# Fitting a nanobody to a Bacillaceae helix-turn-helix protein

A phenylalanine stood out from one helix of the target, a helix-turn-helix protein from Bacillaceae. The rest of the site was rich in arginines and lysines, whose side chains offer both a charged tip and a long, partly nonpolar stem.

Target sequence: MKGKRKNRTKLGKWLDQHGIEQQELEQETGVSRNTISRLCNNKTHIPSFPVVQKVIRAVRKVERNAKITDFWDM

Starting nanobody: QVQLVESGGGLVQAGGSLRLSCAASRYNFDNVIMAWFRRAPGKEREFVAAIDDLDGSTYYADSVKGRFTISRDHAKNTVSLQMNSLRPEDTAVYYCAIIPLLSSSGSEPLRDYWGQGTRVTVSA

Modelled complex:
């Protein structure tokens, strides 16, 4: 059964595709639960660069050539 | 392991320009972000600019967009910050950073590396 989250972000979909829970990303990045939730479920949220840095580091452990622009229009 | 040396700081009048440079020693990281941060007196360190070595993309804090330009010289392993239209609120110690995203060995813990900083003072 596919997810029905209408406001799921590119990052949220990436986690879903890789079977990664939001809590796992929180633990790996040290970014707060509320911020991780916004990153995954609010398409209008624009993260600060320090947050982007922490998240992309975690993503690149899984997908070596992931670009920041794969997730955010910066 | 990684050593960073900033230069180019100094005293400048408002409206003036400075160019900061940061020389990095050789490192074994496959992919890094090189960045500038700053700390004004009594404040926490804040992000200024970054360049992603993967694709050359640049990122700027809102307060410096259009005034500051980050650039990278891979041959010299340096990162520079051209600061134009300087304002007194840009007064800070500026730090160069290397933010590794991947380790070449894959087993080493990733950590950020920082220079000792270069002071920029912008007088009214």
């Amino acid at each position: 059964m596919k997810g029905k989250r209408k406001n799921r972000t590119k990052l949220g979909k990436w986690l879903d595709q890789h079977g990664i829970e939001q809590q796992e990303l929180e633990q790996e990045t040290g970014v707060s639960r509320n911020t991780i939730s916004r990153l995954c479920n609010n398409k209008t949220h624009i993260p600060s660069f320090p947050v982007v840095q922490k998240v992309i580091r975690a993503v690149r452990k899984v997908e070596r050539n992931a670009k920041i622009t794969d997730f955010w229009d910066m | 392991q990684v050593q960073l040396v900033e230069s180019g700081g100094g005293l400048v009048q408002a409206g003036g320009s400075l160019r900061l440079s940061c020389a990095a020693s050789r490192y074994n990281f496959d992919n890094v972000i090189m960045a500038w941060f700053r700390r004004a007196p009594g404040k926490e360190r804040e992000f200024v600019a970054a360049i992603d070595d993967l694709d050359g993309s640049t990122y700027y804090a809102d307060s410096v967009k259009g005034r500051f330009t980050i650039s990278r010289d891979h041959a010299k392993n340096t990162v520079s910050l051209q600061m134009n239209s300087l304002r007194p609120e840009d007064t800070a110690v500026y730090y160069c950073a290397i933010i590794p995203l991947l380790s070449s060995s894959g087993s080493e813990p990733l950590r950020d590396y920082w220079g000792q900083g270069t002071r920029v003072t912008v007088s009214a």

All structures and binding outcomes here were computed rather than measured. Residues are numbered sequentially along each chain, not by an antibody scheme.

At the start, the binder's Ile33, Phe47, Ala50 and Tyr59 surrounded that phenylalanine, target Phe49. Binder Asp112, Asp52 and Asp30 formed salt bridges with target Arg57, Arg60 and Arg64, respectively. Each trial made substitutions in the best binder so far, called the reference, and only a predicted improvement was carried forward.

## The CDR2 and CDR3 loops

Trial 1 made Leu110Glu in CDR3, where the leucine rested on target Arg57. In the prediction, this mutant honestly looked like a wash. The glutamate only grazed Arg57, while binder Asn31 gained packing against target Arg60. Opposite charges were close but formed no salt bridge, which may be why nothing was gained.

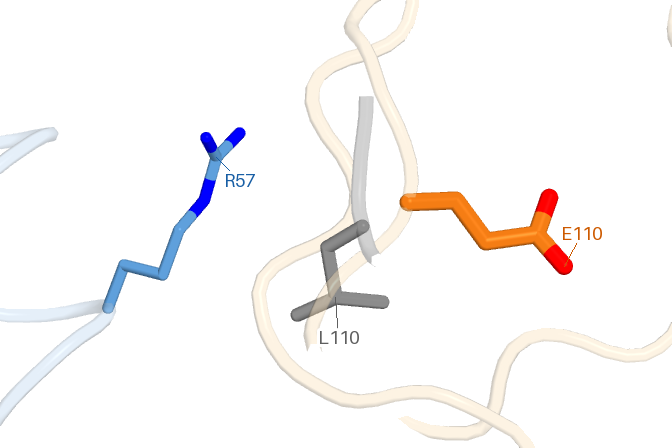
Leu110Glu beside target Arg57, with the old side chain in gray, the new one in orange and the target in blue. Dashes in these pictures mark polar contacts in a single prediction; the text follows the consensus of the predictions, so the two can differ.

Trial 2 made Leu54Ile in CDR2, where the leucine lay against target Arg60, Asn65 and Lys67. The variant's predicted affinity matched that of the reference. Isoleucine kept only the Arg60 contact, suggesting that the other two contributed little.

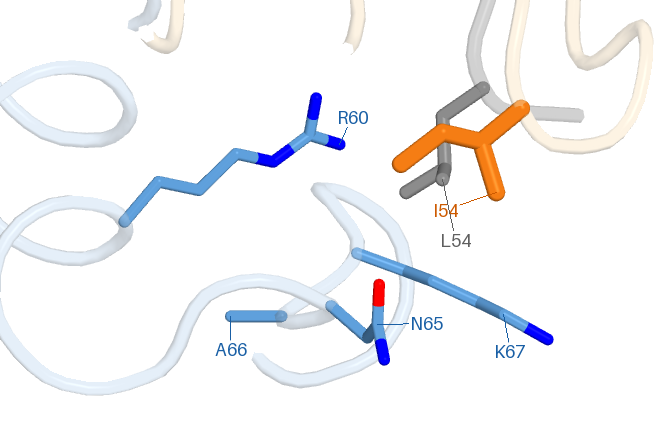
Leu54Ile with target Arg60, Asn65, Ala66 and Lys67.

Trial 3 made Ala50Gln in CDR2, replacing a methyl group that touched target Phe49. Relative to the reference, this was predicted to disfavor complex formation. The variant could not be placed reliably on the target. A longer, polar side chain probably fitted poorly so close to the ring.

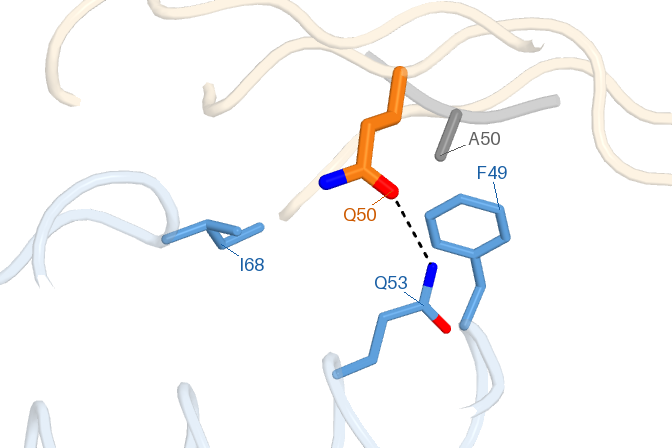
Ala50Gln with target Phe49, Gln53 and Ile68.

Trial 4 made Ser104Arg at a CDR3 position with no lasting target contact. Once it was made, the modelled interaction was strengthened, and this variant became the reference. The arginine had no consistent partner either, so the contacts did not explain the gain.

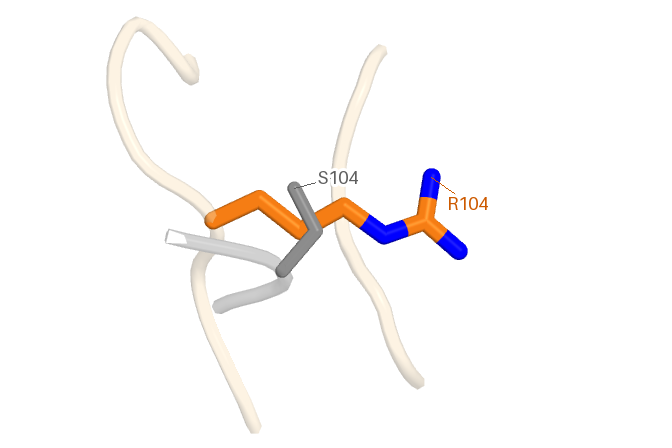
Ser104Arg, with no target residue near enough to be drawn.

Trial 5 combined Leu54Tyr with Pro100Val. In the reference, the leucine touched target Arg60 and Asn65, and the CDR3 proline made a backbone hydrogen bond to target Arg57. Swapping in the pair left a far weaker predicted binder, with no dependable bound structure. The tyrosine may have been too bulky, or the valine may have reshaped CDR3, but their effects could not be separated.

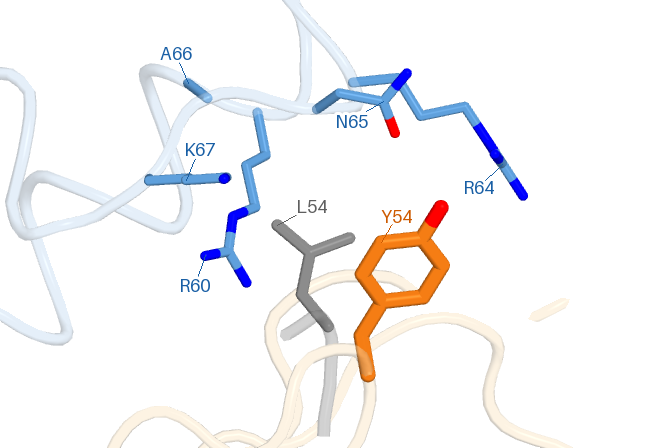
Leu54Tyr, overlaid on the earlier design's pose, with target Arg60, Arg64, Asn65 and Lys67.

Trial 6 paired Asp52Glu with Asp55Leu in CDR2. Asp52 formed the salt bridge to target Arg60, whereas Asp55 just brushed target Lys67. For this variant, predicted affinity fell sharply, and its placement was uncertain. Glutamate keeps the charge but reaches farther, which could have misaligned the bridge. Losing an acid beside a basic surface could also have been costly.

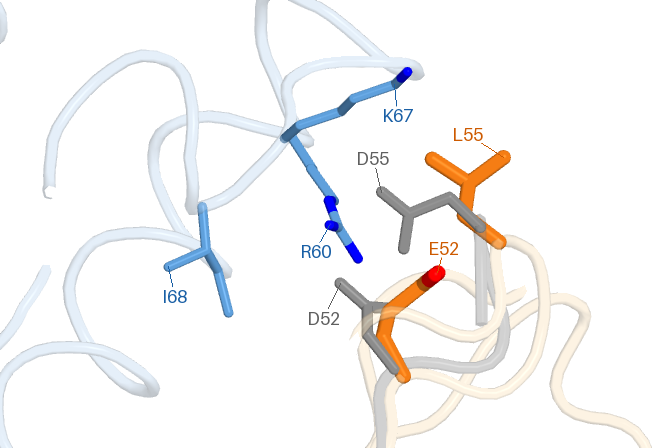
Asp52Glu and Asp55Leu, overlaid on the earlier design's pose, with target Arg60, Lys67 and Ile68.

Trial 7 made Leu102Ala, shortening a CDR3 side chain that leaned on target Arg60 and Arg64. The modelled mutant looked like a step backward. No trustworthy complex emerged, though lost packing against the arginines was a plausible cause in this version of the loop.

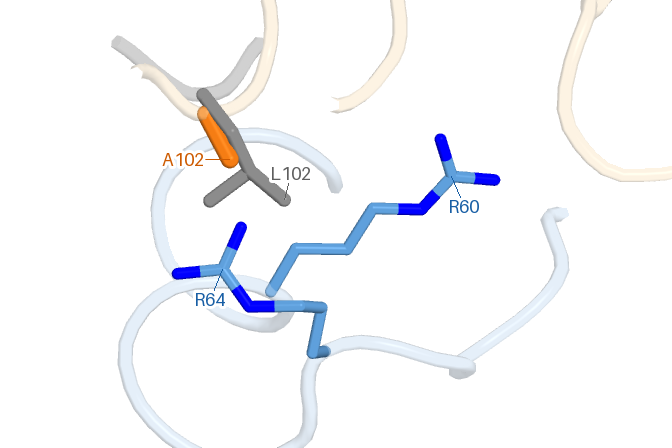
Leu102Ala with target Arg60 and Arg64.

Trial 8 made Asp55Ser alone, at the aspartate that skimmed target Lys67. The variant's computed affinity decreased greatly relative to the reference, and no clear binding arrangement was found. Both variants lacking Asp55 had thus fared badly. Its charge may have attracted the basic site from a distance, or its side chain may have supported the CDR2 turn. A faint contact did not make a residue dispensable.

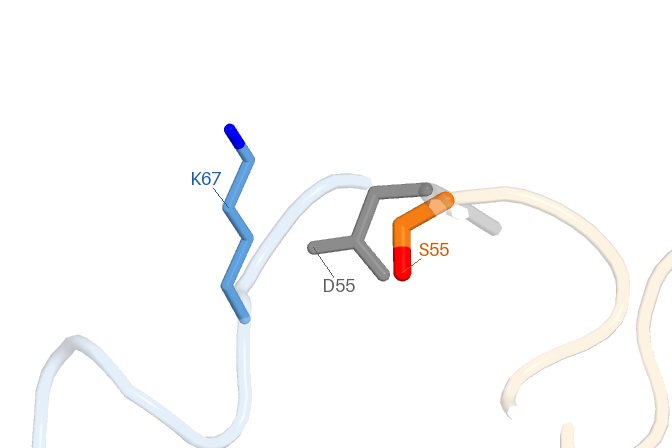
Asp55Ser, overlaid on the earlier design's pose, with target Lys67.

## Around target Phe49 and Gln53

Trial 9 made Ala35Gln in CDR1, where the alanine had no regular contact with the target. Relative to the reference, the substitution seemed to favor complex formation in the model, and it was carried forward.

The glutamine reached target Phe49, and binder Phe47 and Leu54 regained contact with target Pro50 and Lys67, respectively. In exchange, hydrogen bonds from binder Asn31 to target Arg60 and from binder Asp112 to target Gln53 disappeared, as did the contact of binder Leu101 with target Ile56. Glutamine probably filled spare room beside the ring, whereas at binder position 50 alanine had already been long enough.

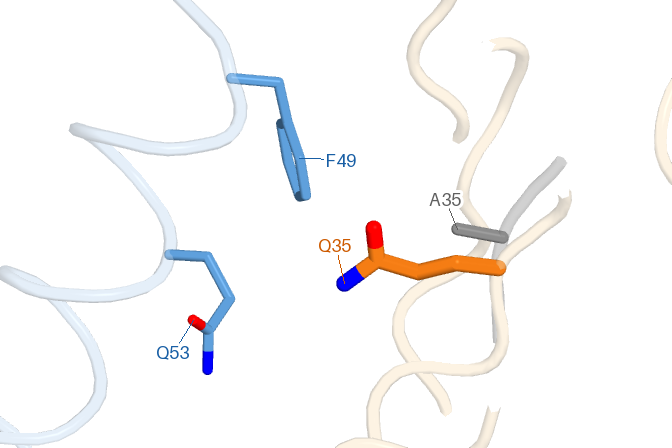
Ala35Gln with target Phe49 and Gln53.

Trial 10 combined Tyr59Gln in CDR2 with Ile99His in CDR3. The tyrosine lay across target Phe49, Ile68 and Met74, and the isoleucine met target Gln53. Once both were replaced, the predicted interaction was severely undermined, leaving no reliable pose. Taking an aromatic ring off a hydrophobic patch was a likely cause, although the histidine could have contributed.

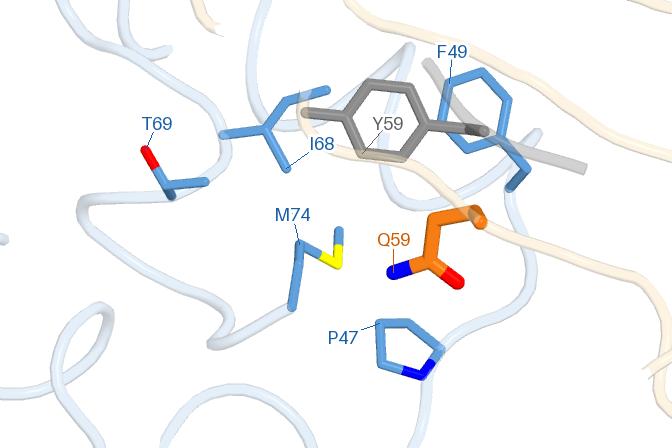
Tyr59Gln with target Pro47, Phe49, Ile68, Thr69 and Met74.

Trial 11 joined Ile99Asn to Leu110Glu. The isoleucine sat against target Gln53, while the leucine by now had no stable target contact. Swapping in the pair gave a stronger predicted binder, which became the reference. Asn99 still touched Gln53, and Glu110 found no steady partner. A small amide may have suited the polar glutamine better than a branched hydrocarbon did, but this trial alone could not assign the credit.

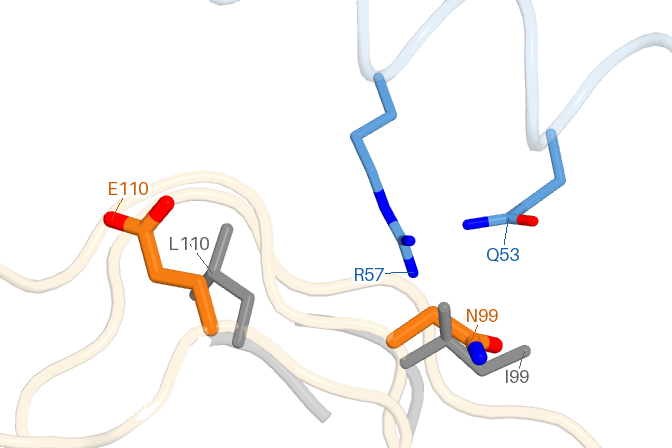
Ile99Asn and Leu110Glu with target Gln53 and Arg57.

## CDR3, CDR1 and target Arg64

Trial 12 combined Pro100Gln with Leu102Ala. The proline held its backbone hydrogen bond to target Arg57, and the leucine now only skirted target Arg60, Lys61 and Arg64. For this variant, predicted affinity rose relative to the reference, and both substitutions were kept.

Gln100 made only glancing contact with Arg57, while Ala102 formed a backbone hydrogen bond to Arg64. Binder Asp30 lost its salt bridge to Arg64, and binder Asn31 lost a hydrogen bond to that residue's backbone. Leu102Ala had been unfavorable alone in trial 7, so its effect may have depended on its surroundings. The leucine now had less packing to lose, and removing the proline perhaps let the loop settle differently.

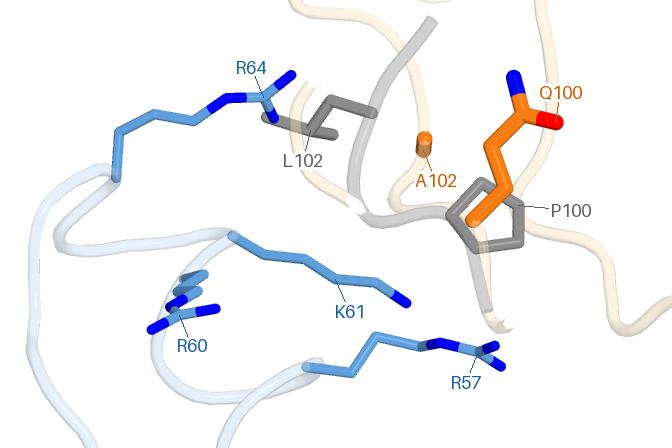
Pro100Gln and Leu102Ala with target Arg57, Arg60, Lys61 and Arg64.

Trial 13 made Asn28Thr in CDR1, at a residue with no persistent target contact. In the model, the mutant looked no better and no worse, so the reference stood. Threonine did not engage the target either, consistent with a position outside the interface.

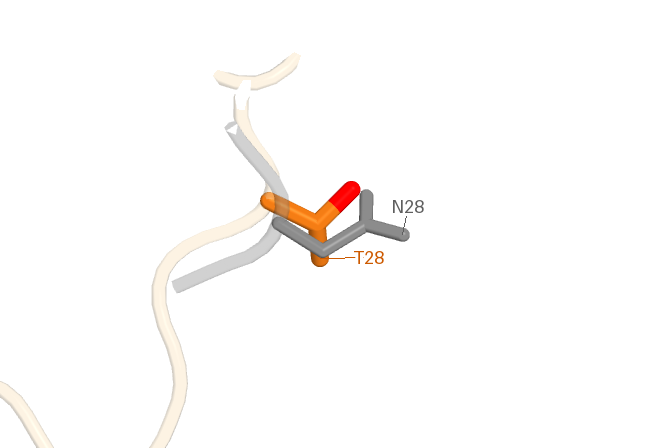
Asn28Thr, with no target residue near enough to be drawn.

## Target Arg57, Gln53 and the hydrophobic patch

Trial 14 paired Tyr59Gln with Glu110Asp. The tyrosine covered target Phe49, Ile68 and Met74. In the current reference, the glutamate lay along target Arg57 and formed salt bridges with it and target Lys61, despite the like charge of target Glu28 nearby. The variant's predicted affinity decreased steeply, and its position on the target was unresolved. Loss of the ring was again a likely cause, and the shorter aspartate may also have fallen short of its partners.

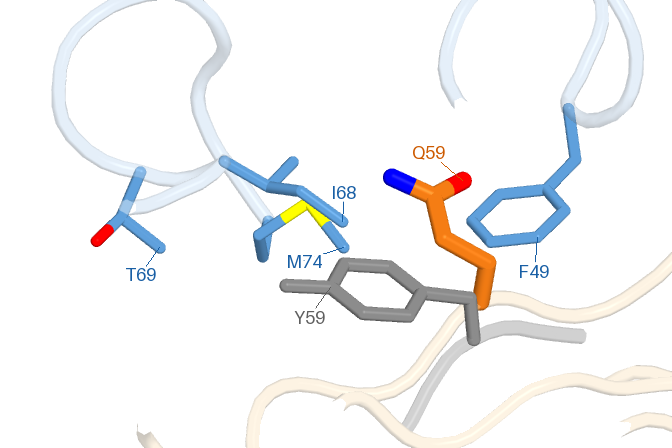
Tyr59Gln with target Phe49, Ile68, Thr69 and Met74.

Trial 15 combined Gln100Pro with Asp112Thr in CDR3. The glutamine lightly touched target Arg57, and the aspartate formed a salt bridge with it. Relative to the reference, the pair was predicted to disfavor complex formation. Both new residues merely brushed Arg57, although binder Asp30 and Asn31 recovered their bonds to target Arg64. The lost salt bridge, the stiffer proline or both could have outweighed that recovery.

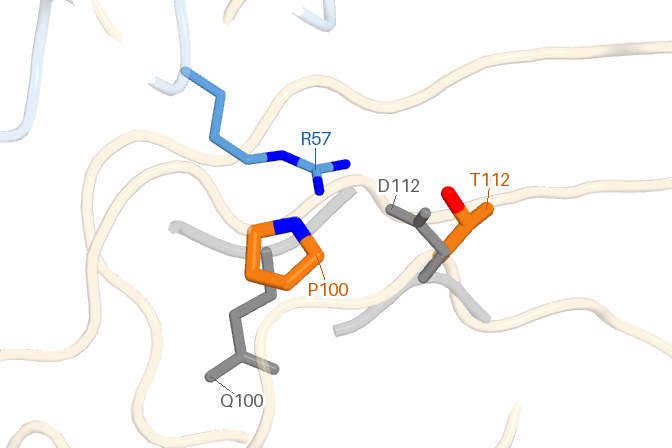
Gln100Pro and Asp112Thr with target Arg57.

Trial 16 made Asn99Ile, returning the residue against target Gln53 to its starting identity. With that change, the modelled interaction was undermined. Isoleucine still touched Gln53, but binder Gln35 left target Phe49 and hydrogen-bonded to Gln53 instead. This isolated a benefit of Asn99, which may have acted partly by keeping Gln35 against the ring. That could not be the whole explanation, since Gln35 had reached Phe49 alongside Ile99 in trial 9.

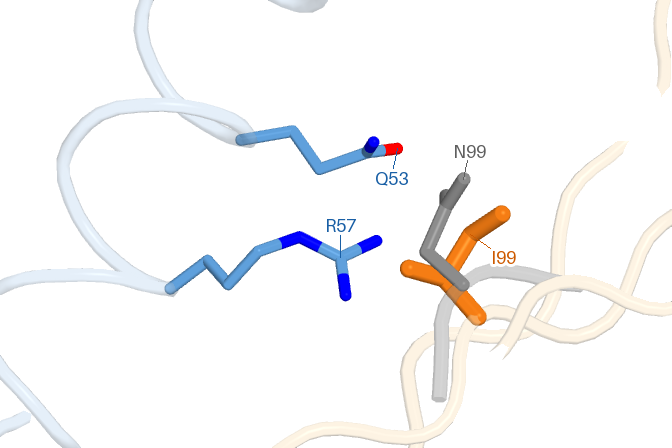
Asn99Ile with target Gln53 and Arg57.

Trial 17 made Tyr59Ser alone, at the ring spanning target Phe49, Ile68 and Met74. Swapping in serine left a much weaker predicted binder that could not be positioned with confidence. Serine offers a hydroxyl but little nonpolar surface. Together with both Tyr59Gln variants, this suggested that the patch needed a broad, hydrophobic face.

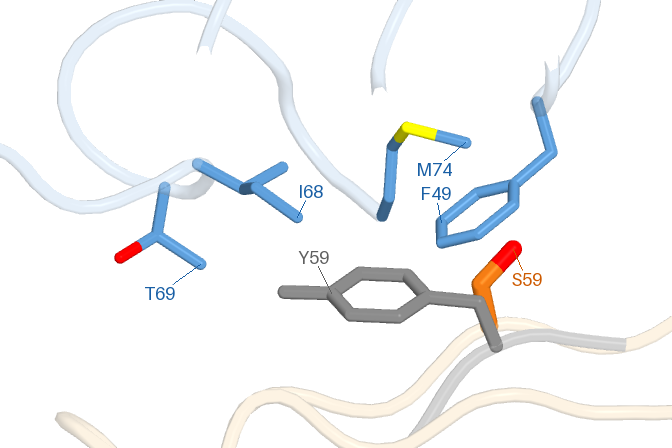
Tyr59Ser with target Phe49, Ile68, Thr69 and Met74.

Trial 18 combined Asn99Ile with Gln100Pro. The asparagine rested on target Gln53, and the glutamine grazed target Arg57. For this variant, computed affinity fell far below that of the reference.

Ile99 kept the Gln53 contact, and Pro100 restored the backbone hydrogen bond to Arg57. Binder Asp30 regained its salt bridge to target Arg64, but binder Glu110 lost its bridge to target Lys61. The drop was larger than with Asn99Ile alone, suggesting that Gln100 helped in this setting, perhaps by letting CDR3 bring Glu110 toward Lys61.

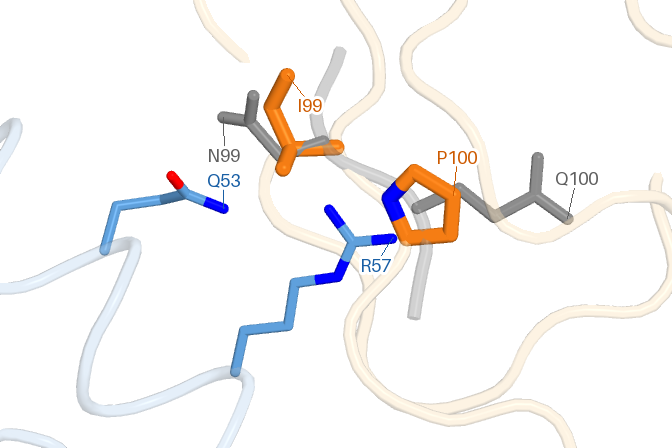
Asn99Ile and Gln100Pro with target Gln53 and Arg57.

Trial 19 made Arg111Leu in CDR3, where the binder's arginine made a backbone hydrogen bond to target Arg57. By prediction, this mutant looked like a step backward. The leucine scarcely touched Arg57, and the bond was gone. Because leucine has the same backbone atoms, the arginine side chain had probably helped hold the loop in position.

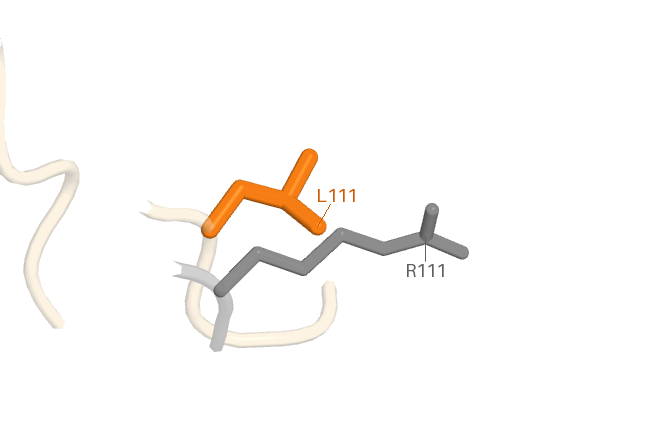
Arg111Leu, with no target residue near enough to be drawn.

## The whole interface

The best design was the one from trial 12, carrying Ala35Gln, Ile99Asn, Pro100Gln, Leu102Ala, Ser104Arg and Leu110Glu. It was predicted to bind far better than the starting nanobody, and its interface was modelled with confidence.

Final sequence: QVQLVESGGGLVQAGGSLRLSCAASRYNFDNVIMQWFRRAPGKEREFVAAIDDLDGSTYYADSVKGRFTISRDHAKNTVSLQMNSLRPEDTAVYYCAINQLASRSGSEPERDYWGQGTRVTVSA

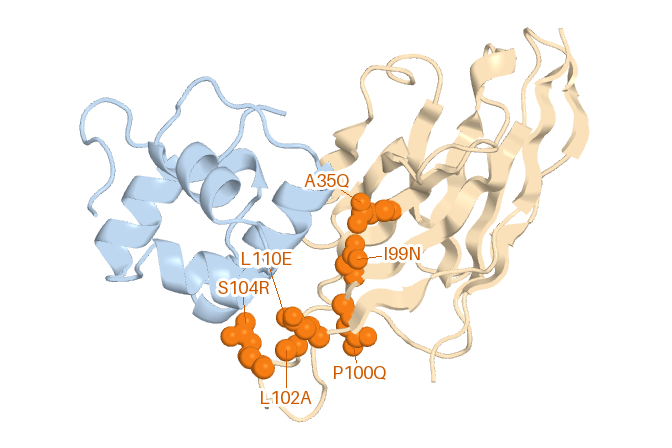
The final complex, with the target in pale blue, the binder in pale orange and the side chains that differ from the start as orange spheres.

Around target Phe49, the predictions favored a close enclosure by the binder: small Ala50, longer Gln35, and an aromatic Tyr59 that also covered target Ile68 and Met74. Binder Ile33 and Phe47 completed it but were never varied. Beside target Gln53, a small amide at binder position 99 was preferred to isoleucine.

Along the basic stretch, they favored acids on the binder: Asp52 for target Arg60, Asp112 for target Arg57, Glu110 for target Arg57 and Lys61, and Asp55 near target Lys67. Of these, only Asp55 was shown to matter by a single substitution. Aliphatic side chains at binder positions 54 and 101 supplied packing. In CDR3, the preferred combination was Gln100 with Ala102, plus Arg111 and Arg104, the last of which ended up against target Arg64 despite their like charges.

The predictions argued against stripping the ring from binder position 59, putting a long polar residue at 50, removing the acid at 55 or replacing Arg111 with leucine. They also discouraged returning isoleucine and proline to positions 99 and 100, even when doing so restored individual bonds to the target.